Engineer: The target is tellurite resistance protein TerB: MLNKGVRDEKKVKIDNMLSTLLSLVFVPKFWNIEDTSLIDNQLTDFDLTTAILDQIEEKDLISLLDKHNMDWAQKEQFADFLVAFSKENPFDLTEKAIAVYEHIQSESKTFSFEIFSKIALAKANL

The starting minibinder is: SAQRREDLRFMAEVRERIAGEPPEVLAKYDRFVELGMMLVAGPESPEEFDALLYEQVQLLRELQDLLPLEDNQLVTEAFYRTLRMIRAAN

In silico complex, binder last:
């Protein structure tokens, strides 16, 4: 059983990680920056790297997000990052993003038209 | 641009909000903002860009750890606005 203060701190750390990841996909590649190194630095606290993301099975990715107690909004932001990363990099993580979005839709108590639209758009770009 | 002026105003407002923090924390935030502006101005080499961005991200992580919950989320937003300004400049 987790203390309330520990749960709040972990939630903020995940929110900060997700916001930082989403910010980093805007870094212009024209400056020869290694986008994966800065992204990997954020991911390693959560047992991930871009290399692991490339190889991981979709079911194992979802289990790992659950292990870190990501809520539905945090999982959606992670999938948003996967889509944005795929646009800017040779790794195509779009199918993993779709799997996470579909997990949210199937396992949450609510339907989100926004997530439905994100799934449709991501599938169109496969 | 109007968006750049608003982003800079946001960073100044965060500085005012955290003004009660220890001097070490304020120095980290001031350096974080300075690094952002150096990146927007356009470093002369890719190596300098990488070094400045790496330092800025390290300061971001330190500030996220040191600041109260509400304030550290504002610093994370300031980072997003910095990168948006860098992208707009290129």
């Amino acid at each position: 059983m987790l203390n309330k203060g520990v749960r709040d701190e972990k939630k903020v750390k995940i929110d900060n990680m997700l916001s930082t990841l989403l910010s980093l996909v805007f870094v212009p590649k024209f400056w020869n920056i290694e986008d994966t190194s800065l992204i990997d630095n954020q991911l390693t606290d959560f047992d991930l790297t871009t290399a692991i993301l490339d190889q991981i099975e979709e079911k194992d990715l979802i289990s790992l997000l659950d292990k870190h107690n990501m809520d539905w909004a945090q999982k959606e932001q992670f999938a948003d990052f996967l889509v944005a990363f795929s646009k800017e990099n040779p790794f195509d993580l779009t199918e993993k993003a779709i799997a996470v979005y579909e997990h949210i839709q199937s396992e949450s108590k609510t339907f989100s038209f926004e997530i439905f639209s994100k799934i449709a758009l991501a599938k169109a770009n496969l | 641009s109007a968006q750049r002026r608003e982003d800079l105003r946001f960073m100044a407002e965060v500085r005012e909000r955290i003004a009660g923090e220890p001097p070490e924390v304020l120095a980290k935030y001031d350096r974080f903002v300075e690094l952002g502006m150096m990146l927007v101005a356009g470093p002369e080499s890719p190596e300098e860009f990488d070094a400045l961005l790496y330092e800025q991200v390290q300061l971001l992580r330190e500030l996220q750890d040191l600041l109260p919950l509400e304030d550290n989320q504002l610093v994370t937003e300031a980072f997003y606005r910095t990168l948006r300004m860098i992208r707009a400049a290129n």

Analyst: Every structure and binding effect here is a computed prediction, not a measurement.

Engineer: Round 1 changes the binder's proline 43 to isoleucine and asparagine 72 to phenylalanine. If I order this variant, should I expect better or worse binding?

Analyst: Worse; predicted binding drops. Binder Pro43 sits in a loop with no steady target contact, while Asn72, on helix 4, grazes target Val12 and Asn16. The variant cannot be placed reliably, so its contacts offer no explanation. The starting design remains the current lead.

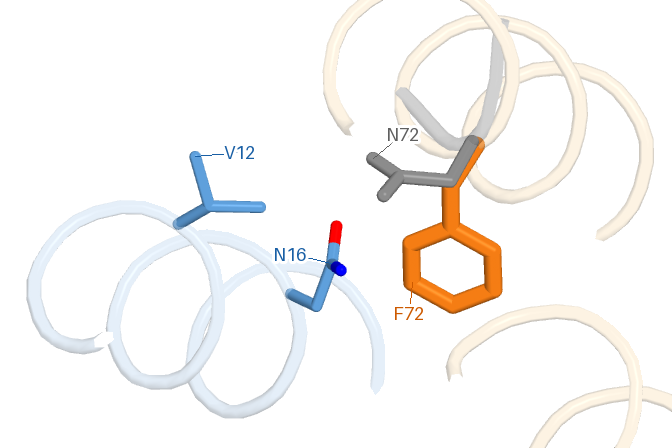
Binder asparagine 72 to phenylalanine, overlaid on the earlier pose, with the old side chain gray, the new one orange, and target Val12 and Asn16 blue. Throughout, dashed lines are the polar contacts of just the one model drawn; some don't hold up in repeat predictions, and the text doesn't count them.

Engineer: What is the expected outcome of round 2, asparagine 72 to valine with arginine 87 to methionine?

Analyst: Likely impaired relative to the current lead. Binder Arg87, on helix 4, rests against target Phe26 and hydrogen-bonds to its backbone. Methionine's side chain cannot donate that bond, which may matter, but the new binding mode is uncertain and either mutation could be responsible.

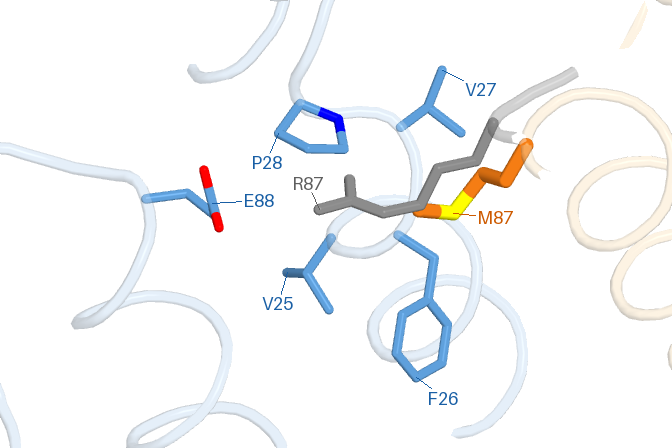
Binder arginine 87 to methionine, near target Val25, Phe26, Val27 and Pro28.

Engineer: Gain, loss or no change in round 3, from leucine 53 to methionine and phenylalanine 79 to threonine?

Analyst: A predicted loss. Binder Leu53, on helix 3, meets target Val27 and Leu38, and binder Phe79, on helix 4, covers target Ser23 and Leu24. No dependable arrangement emerges for the variant, though small, polar threonine would plausibly bury less surface than the ring.

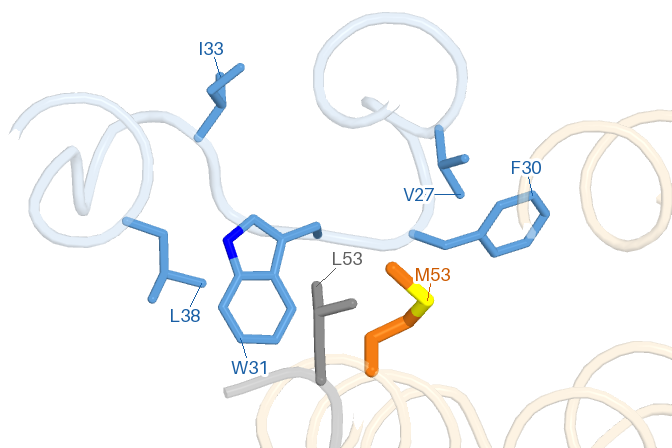
Binder leucine 53 to methionine, among target Val27, Phe30, Trp31 and Leu38.

Engineer: Briefly, round 4: leucine 83 to alanine, isoleucine 86 to lysine, and binding?

Analyst: The pair greatly improves predicted binding and joins the current lead. On binder helix 4, Ala83 keeps leucine's contact with target Ser23, while binder Lys86 only brushes target Pro28, where isoleucine packed. The contacts alone don't explain the gain. Alanine may let the helix sit more comfortably, but neither mutation is tested alone.

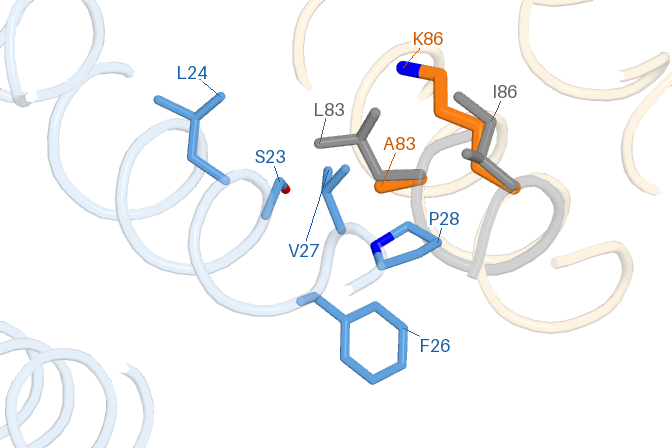
Binder leucine 83 to alanine and isoleucine 86 to lysine, with target Ser23, Phe26, Val27 and Pro28.

Engineer: Hypothetically, would round 5, arginine 61 to leucine and phenylalanine 79 to tryptophan, make binding worse or better?

Analyst: Much worse, by prediction. In the current lead, Arg61 on helix 3 hydrogen-bonds to the backbone of target Asn41 and forms a salt bridge with target Asp45. Binder Phe79 lies against target Thr20, Ser23 and Leu24. Leucine cannot make those polar links and tryptophan may be too bulky, but there is no trustworthy pose to settle it.

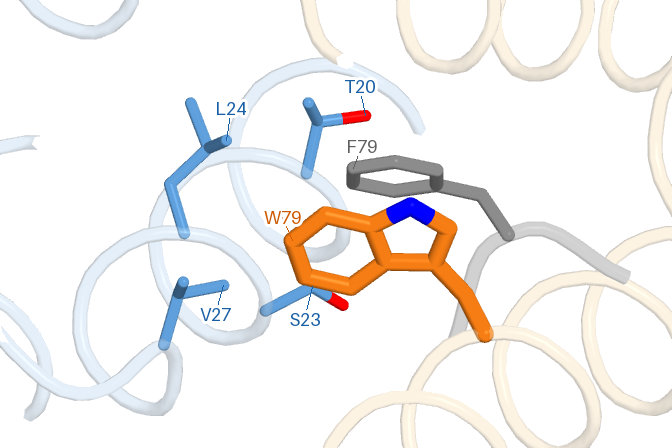
Binder phenylalanine 79 to tryptophan, beside target Thr20, Ser23, Leu24 and Val27.

Engineer: Round 6 is leucine 69 to proline with asparagine 72 to valine. Would I be ordering a stronger or weaker binder?

Analyst: Weaker; modeled binding drops sharply. On binder helix 4, Leu69 touches target Glu9 and Val12, whereas proline keeps only Val12. Binder Asn72 hydrogen-bonds to target Asn16 in the current lead, and valine merely rests against it. Both the reduced packing and the missing bond could contribute.

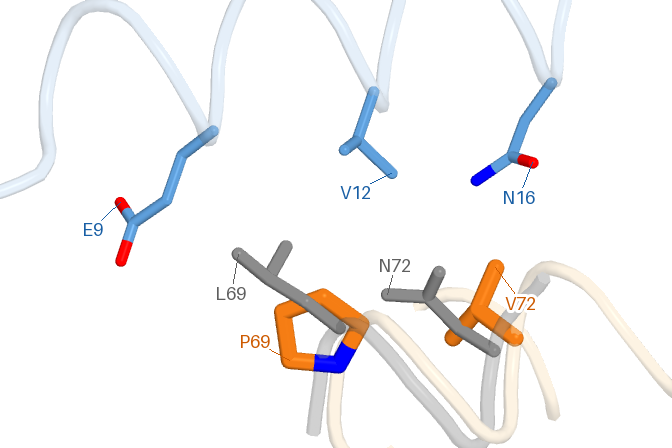
Binder leucine 69 to proline and asparagine 72 to valine, with target Glu9, Val12 and Asn16.

Engineer: What should I expect from round 7, asparagine 72 to histidine and arginine 84 to lysine?

Analyst: Likely severely impaired binding relative to the current lead. Binder His72 gives up the hydrogen bond to target Asn16, only skimming that residue and Val12. Binder position 84, also on helix 4, has no steady target contact before or after, so suspicion falls on histidine, without proof.

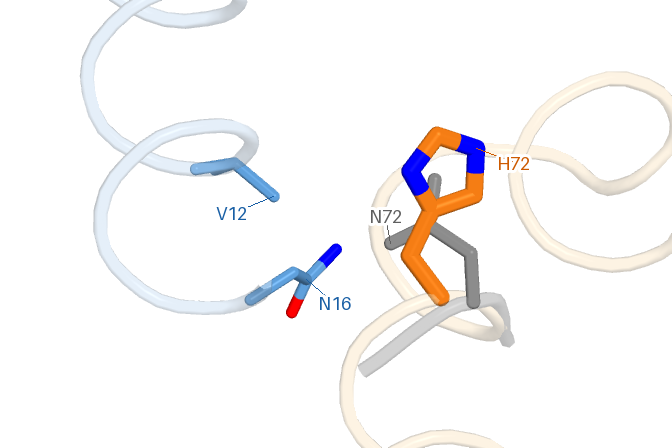
Binder asparagine 72 to histidine, near target Val12 and Asn16.

Engineer: Round 8 takes arginine 61 to methionine and tyrosine 80 to alanine. Gain, loss or no change?

Analyst: A predicted gain, and both mutations carry forward. Binder Met61 packs against target Asn41, replacing arginine's backbone hydrogen bond there and its salt bridge to target Asp45. On binder helix 4, Ala80 trades tyrosine's packing against target Phe26 for faint contact with target Ser19 and Ser23. Those losses don't explain an improvement, but they suggest the old interactions are dispensable.

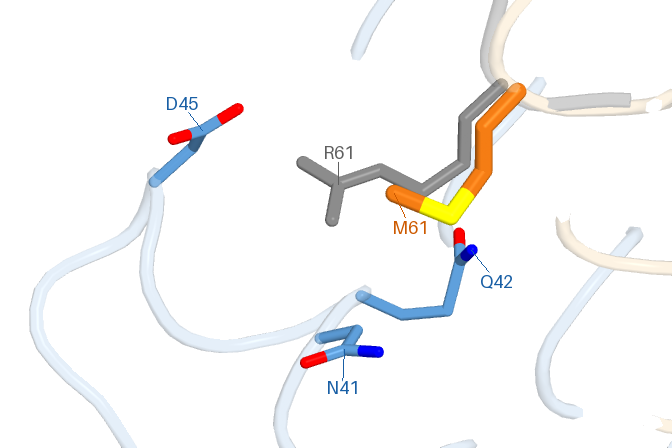
Binder arginine 61 to methionine, beside target Asn41, Gln42 and Asp45.

Engineer: In short, what does round 9, phenylalanine 49 to methionine and asparagine 72 to tyrosine, do to binding?

Analyst: It badly impairs predicted binding, and the pose shifts. On binder helix 3, position 49 moves from target Val27 and Phe30 to Trp31. Binder Tyr72 hydrogen-bonds to target Thr20 instead of Asn16. New contacts form with target Asp15 and Ser19, but binder Pro46, Leu60 and Met61 lose their packing. A new hydrogen bond evidently need not compensate for a rearranged interface.

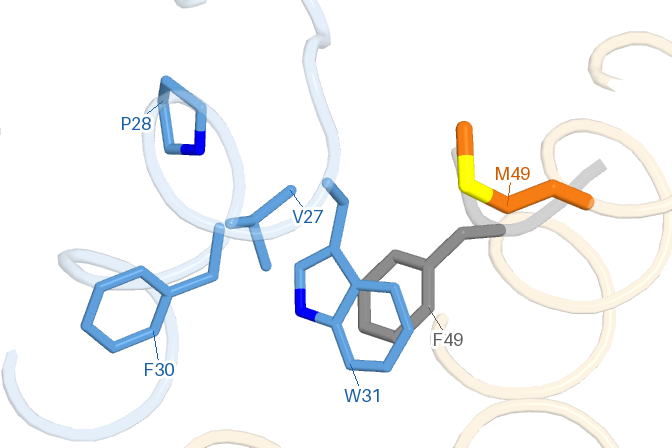
Binder phenylalanine 49 to methionine, among target Val27, Pro28, Phe30 and Trp31.

Engineer: Suppose round 10 changes methionine 61 to lysine and arginine 87 to phenylalanine. Better or worse?

Analyst: Worse, as modeled. Binder Lys61 swaps packing against target Asn41 for a hydrogen bond to its backbone. Binder Phe87 loses arginine's bond to the backbone of target Phe26 and hardly reaches Phe26 or Pro28. Binder Pro46 also leaves target Phe30. As in round 2, a nonpolar side chain seems a poor substitute for this arginine.

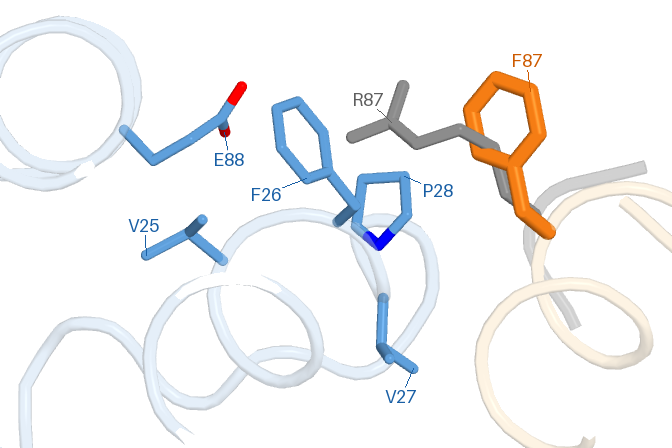
Binder arginine 87 to phenylalanine, near target Val25, Phe26, Val27 and Pro28.

Engineer: I'm considering ordering round 11, leucine 60 to histidine with phenylalanine 79 to valine. Does it bind better or worse?

Analyst: Far worse; expected binding falls steeply. Binder Leu60, on helix 3, leans on target Thr20, which binder Phe79 also covers. The variant's placement is unresolved, but valine is shorter than phenylalanine and less suited to a helix, so it may leave that patch exposed.

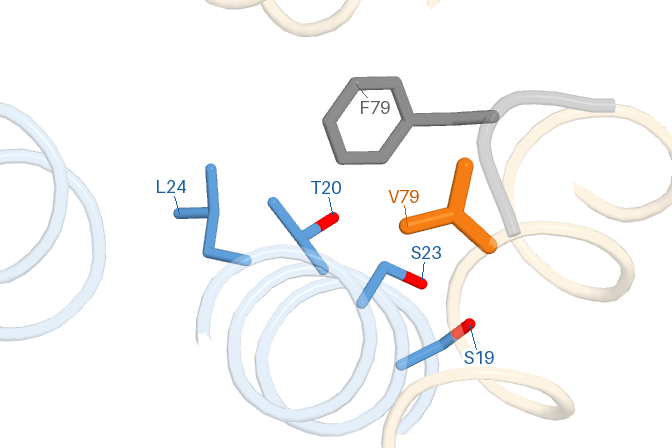
Binder phenylalanine 79 to valine, overlaid on the earlier pose, with target Ser19, Thr20, Ser23 and Leu24.

Engineer: Give me the outlook for round 12, asparagine 72 to histidine and alanine 83 to histidine.

Analyst: Likely much weaker binding than the current lead, where Asn72 bonds to target Asn16 and binder Ala83 fits against target Ser23. Rings might crowd both sites, though the modeled complex is too uncertain to tell. Binder His72 also features in round 7's large loss, so His83 cannot be singled out.

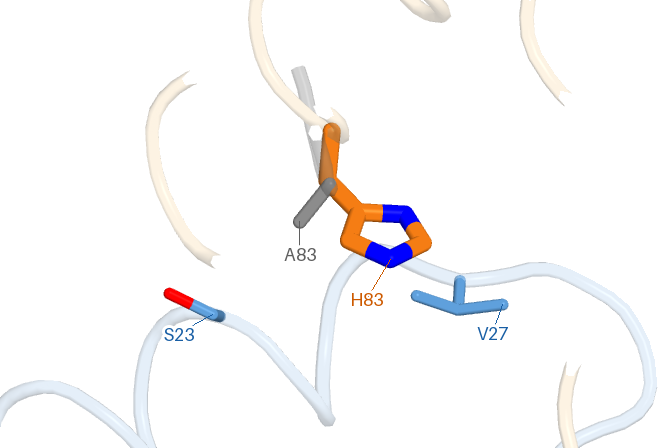
Binder alanine 83 to histidine, beside target Ser23 and Val27.

Engineer: Is round 13, glutamine 64 to tryptophan and leucine 69 to alanine, a gain, a loss or neither?

Analyst: A large predicted loss. Binder Gln64, on helix 3, lightly touches target Asn16 and Thr20, while binder Leu69 sits against target Glu9 and Val12. Tryptophan may add too much bulk and alanine remove useful packing, but without a reliable pose both ideas remain inferences.

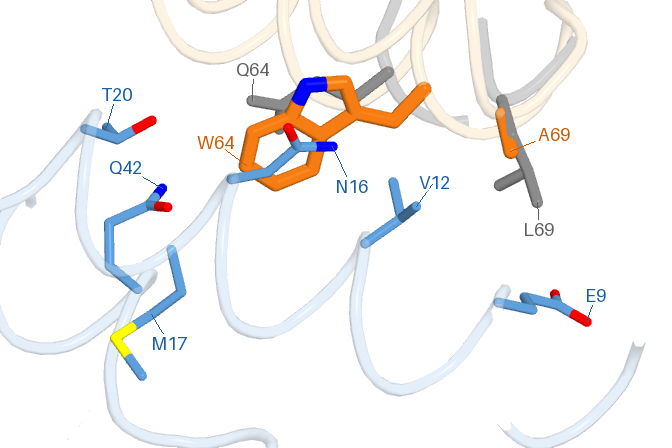
Binder glutamine 64 to tryptophan and leucine 69 to alanine, with target Glu9, Val12, Asn16 and Thr20.

Engineer: Briefly, how does round 14, aspartate 50 to histidine and asparagine 72 to serine, affect binding?

Analyst: It improves predicted binding, so both mutations enter the current lead. On binder helix 3, Asp50 only grazes target Phe30, Trp31 and Asn32, whereas histidine hydrogen-bonds to target Asp35. Removing a negative charge near that aspartate may also help. Binder Ser72 preserves the bond to target Asn16, while binder Leu53 loses contact with target Trp31. The credit belongs to the pair.

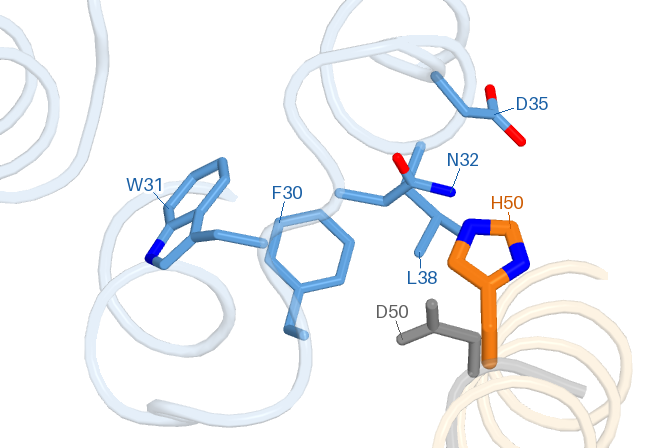
Binder aspartate 50 to histidine, among target Phe30, Trp31, Asn32 and Asp35.

Engineer: Would round 15, tyrosine 54 to leucine and leucine 60 to histidine, make the binder worse or better?

Analyst: Worse, by prediction. On binder helix 3, Leu54 retains packing against target Leu38 but lacks the hydroxyl for tyrosine's hydrogen bond to target Asn41. Binder His60 keeps contact with target Thr20 and adds a hydrogen bond, and binder His50 gains packing against target Asp35. However, binder Arg87 loses its bond to target Phe26. The losses apparently outweigh the additions.

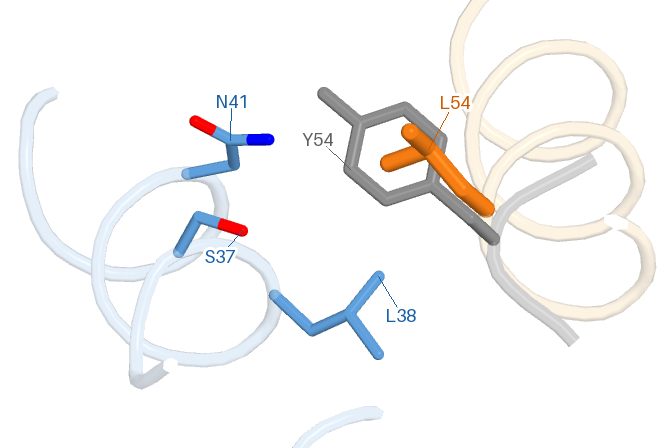
Binder tyrosine 54 to leucine, beside target Ser37, Leu38 and Asn41.

Engineer: Before I order round 16, leucine 53 to asparagine and phenylalanine 79 to methionine, is it better or worse?

Analyst: Worse; computed binding drops. Binder Leu53 nestles against target Phe30 and Leu38, while polar asparagine scarcely reaches target Leu24, Val27 and Leu38. Binder Met79 only brushes target Ser23 and Leu24, where the ring packed. Binder Arg87 loses its backbone bond too. Fresh contacts from binder Phe49 and Asn90 seem insufficient to offset the looser center.

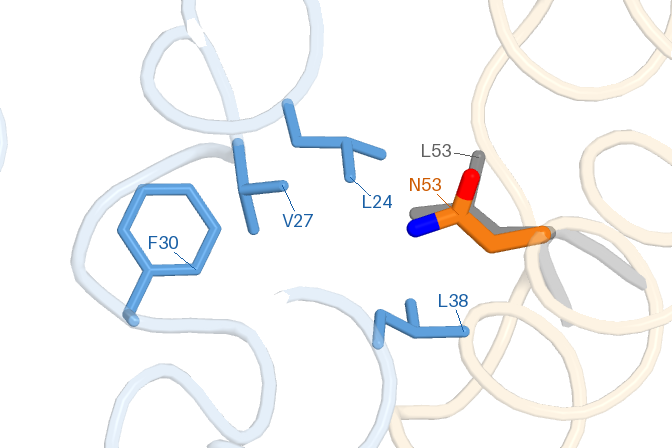
Binder leucine 53 to asparagine, among target Leu24, Val27, Phe30 and Leu38.

Engineer: What is expected for round 17, threonine 76 to serine and phenylalanine 79 to valine?

Analyst: Likely greatly impaired binding relative to the current lead. Binder Thr76, on helix 4, both packs against and hydrogen-bonds to target Asn16. Serine keeps the hydroxyl but drops a methyl group, and valine removes the ring covering target Thr20, Ser23 and Leu24. Thinner packing is plausible, although the variant has no well-defined placement.

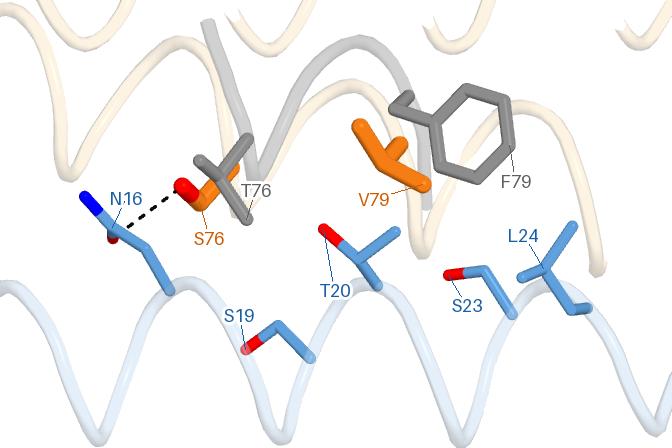
Binder phenylalanine 79 to valine and threonine 76 to serine, with target Asn16, Thr20, Ser23 and Leu24.

Engineer: Gain, loss or no change from round 18, leucine 53 to tryptophan and alanine 83 to glutamine?

Analyst: A predicted loss. Binder Trp53 keeps target Leu38 and exchanges Phe30 for Leu24 and Trp31. Binder Gln83 still touches target Ser23 and adds a hydrogen bond to its backbone. Yet binder Phe49 slides from target Val27 to Pro28, binder Phe79 leaves target Thr20, and binder Arg87 loses its bond to target Phe26. The larger side chains may gain contacts at their neighbors' expense.

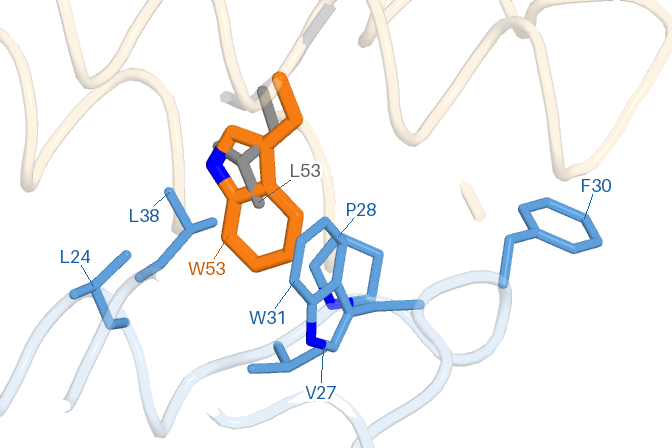
Binder leucine 53 to tryptophan, among target Leu24, Phe30, Trp31 and Leu38.

Engineer: Which design ranks best overall?

Analyst: The round 14 design, which is predicted to bind far better than the start. It carries aspartate 50 to histidine, arginine 61 to methionine, asparagine 72 to serine, tyrosine 80 to alanine, leucine 83 to alanine and isoleucine 86 to lysine.

Its sequence is: SAQRREDLRFMAEVRERIAGEPPEVLAKYDRFVELGMMLVAGPESPEEFHALLYEQVQLLMELQDLLPLEDSQLVTEAFARTARMKRAAN

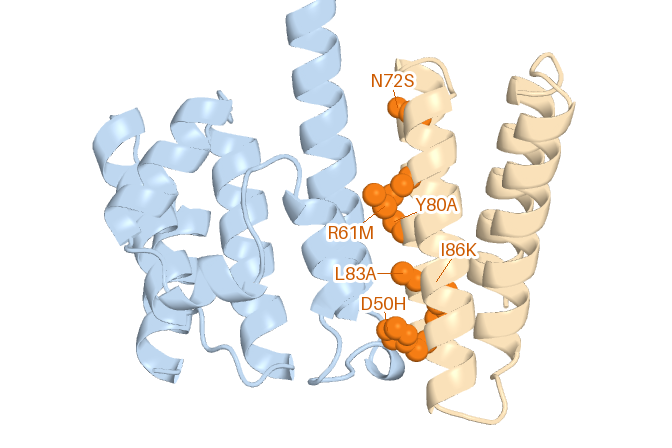
The final complex, with the target pale blue, the binder pale orange, and side chains that differ from the start as orange spheres.

Engineer: So what does this target want from a binder?

Analyst: The predictions favor hydrophobic packing from helices 3 and 4, supported by well-placed hydrogen bonds. Because the mutations come in pairs, each positional preference is an inference. For packing, they favor binder Phe79 over target Thr20, Ser23 and Leu24, and binder Leu53 against target Phe30 and Leu38. Binder Phe49, Val57, Leu60 and Leu69 extend that nonpolar surface.

For hydrogen bonds, they favor compact polar side chains facing target Asn16: serine or asparagine at binder position 72, and threonine at 76. Binder His50 pairs with target Asp35, binder Tyr54 with target Asn41, and binder Arg87 with the backbone of target Phe26. Small alanine appears to suit binder position 83, opposite target Ser23.

On the binder, the predictions argue against replacing Phe79 or Leu53, shortening Leu69, putting histidine at 60, placing rings or valine at 72, enlarging Ala83, or making position 87 nonpolar. They also discourage adding a contact at the cost of established ones elsewhere.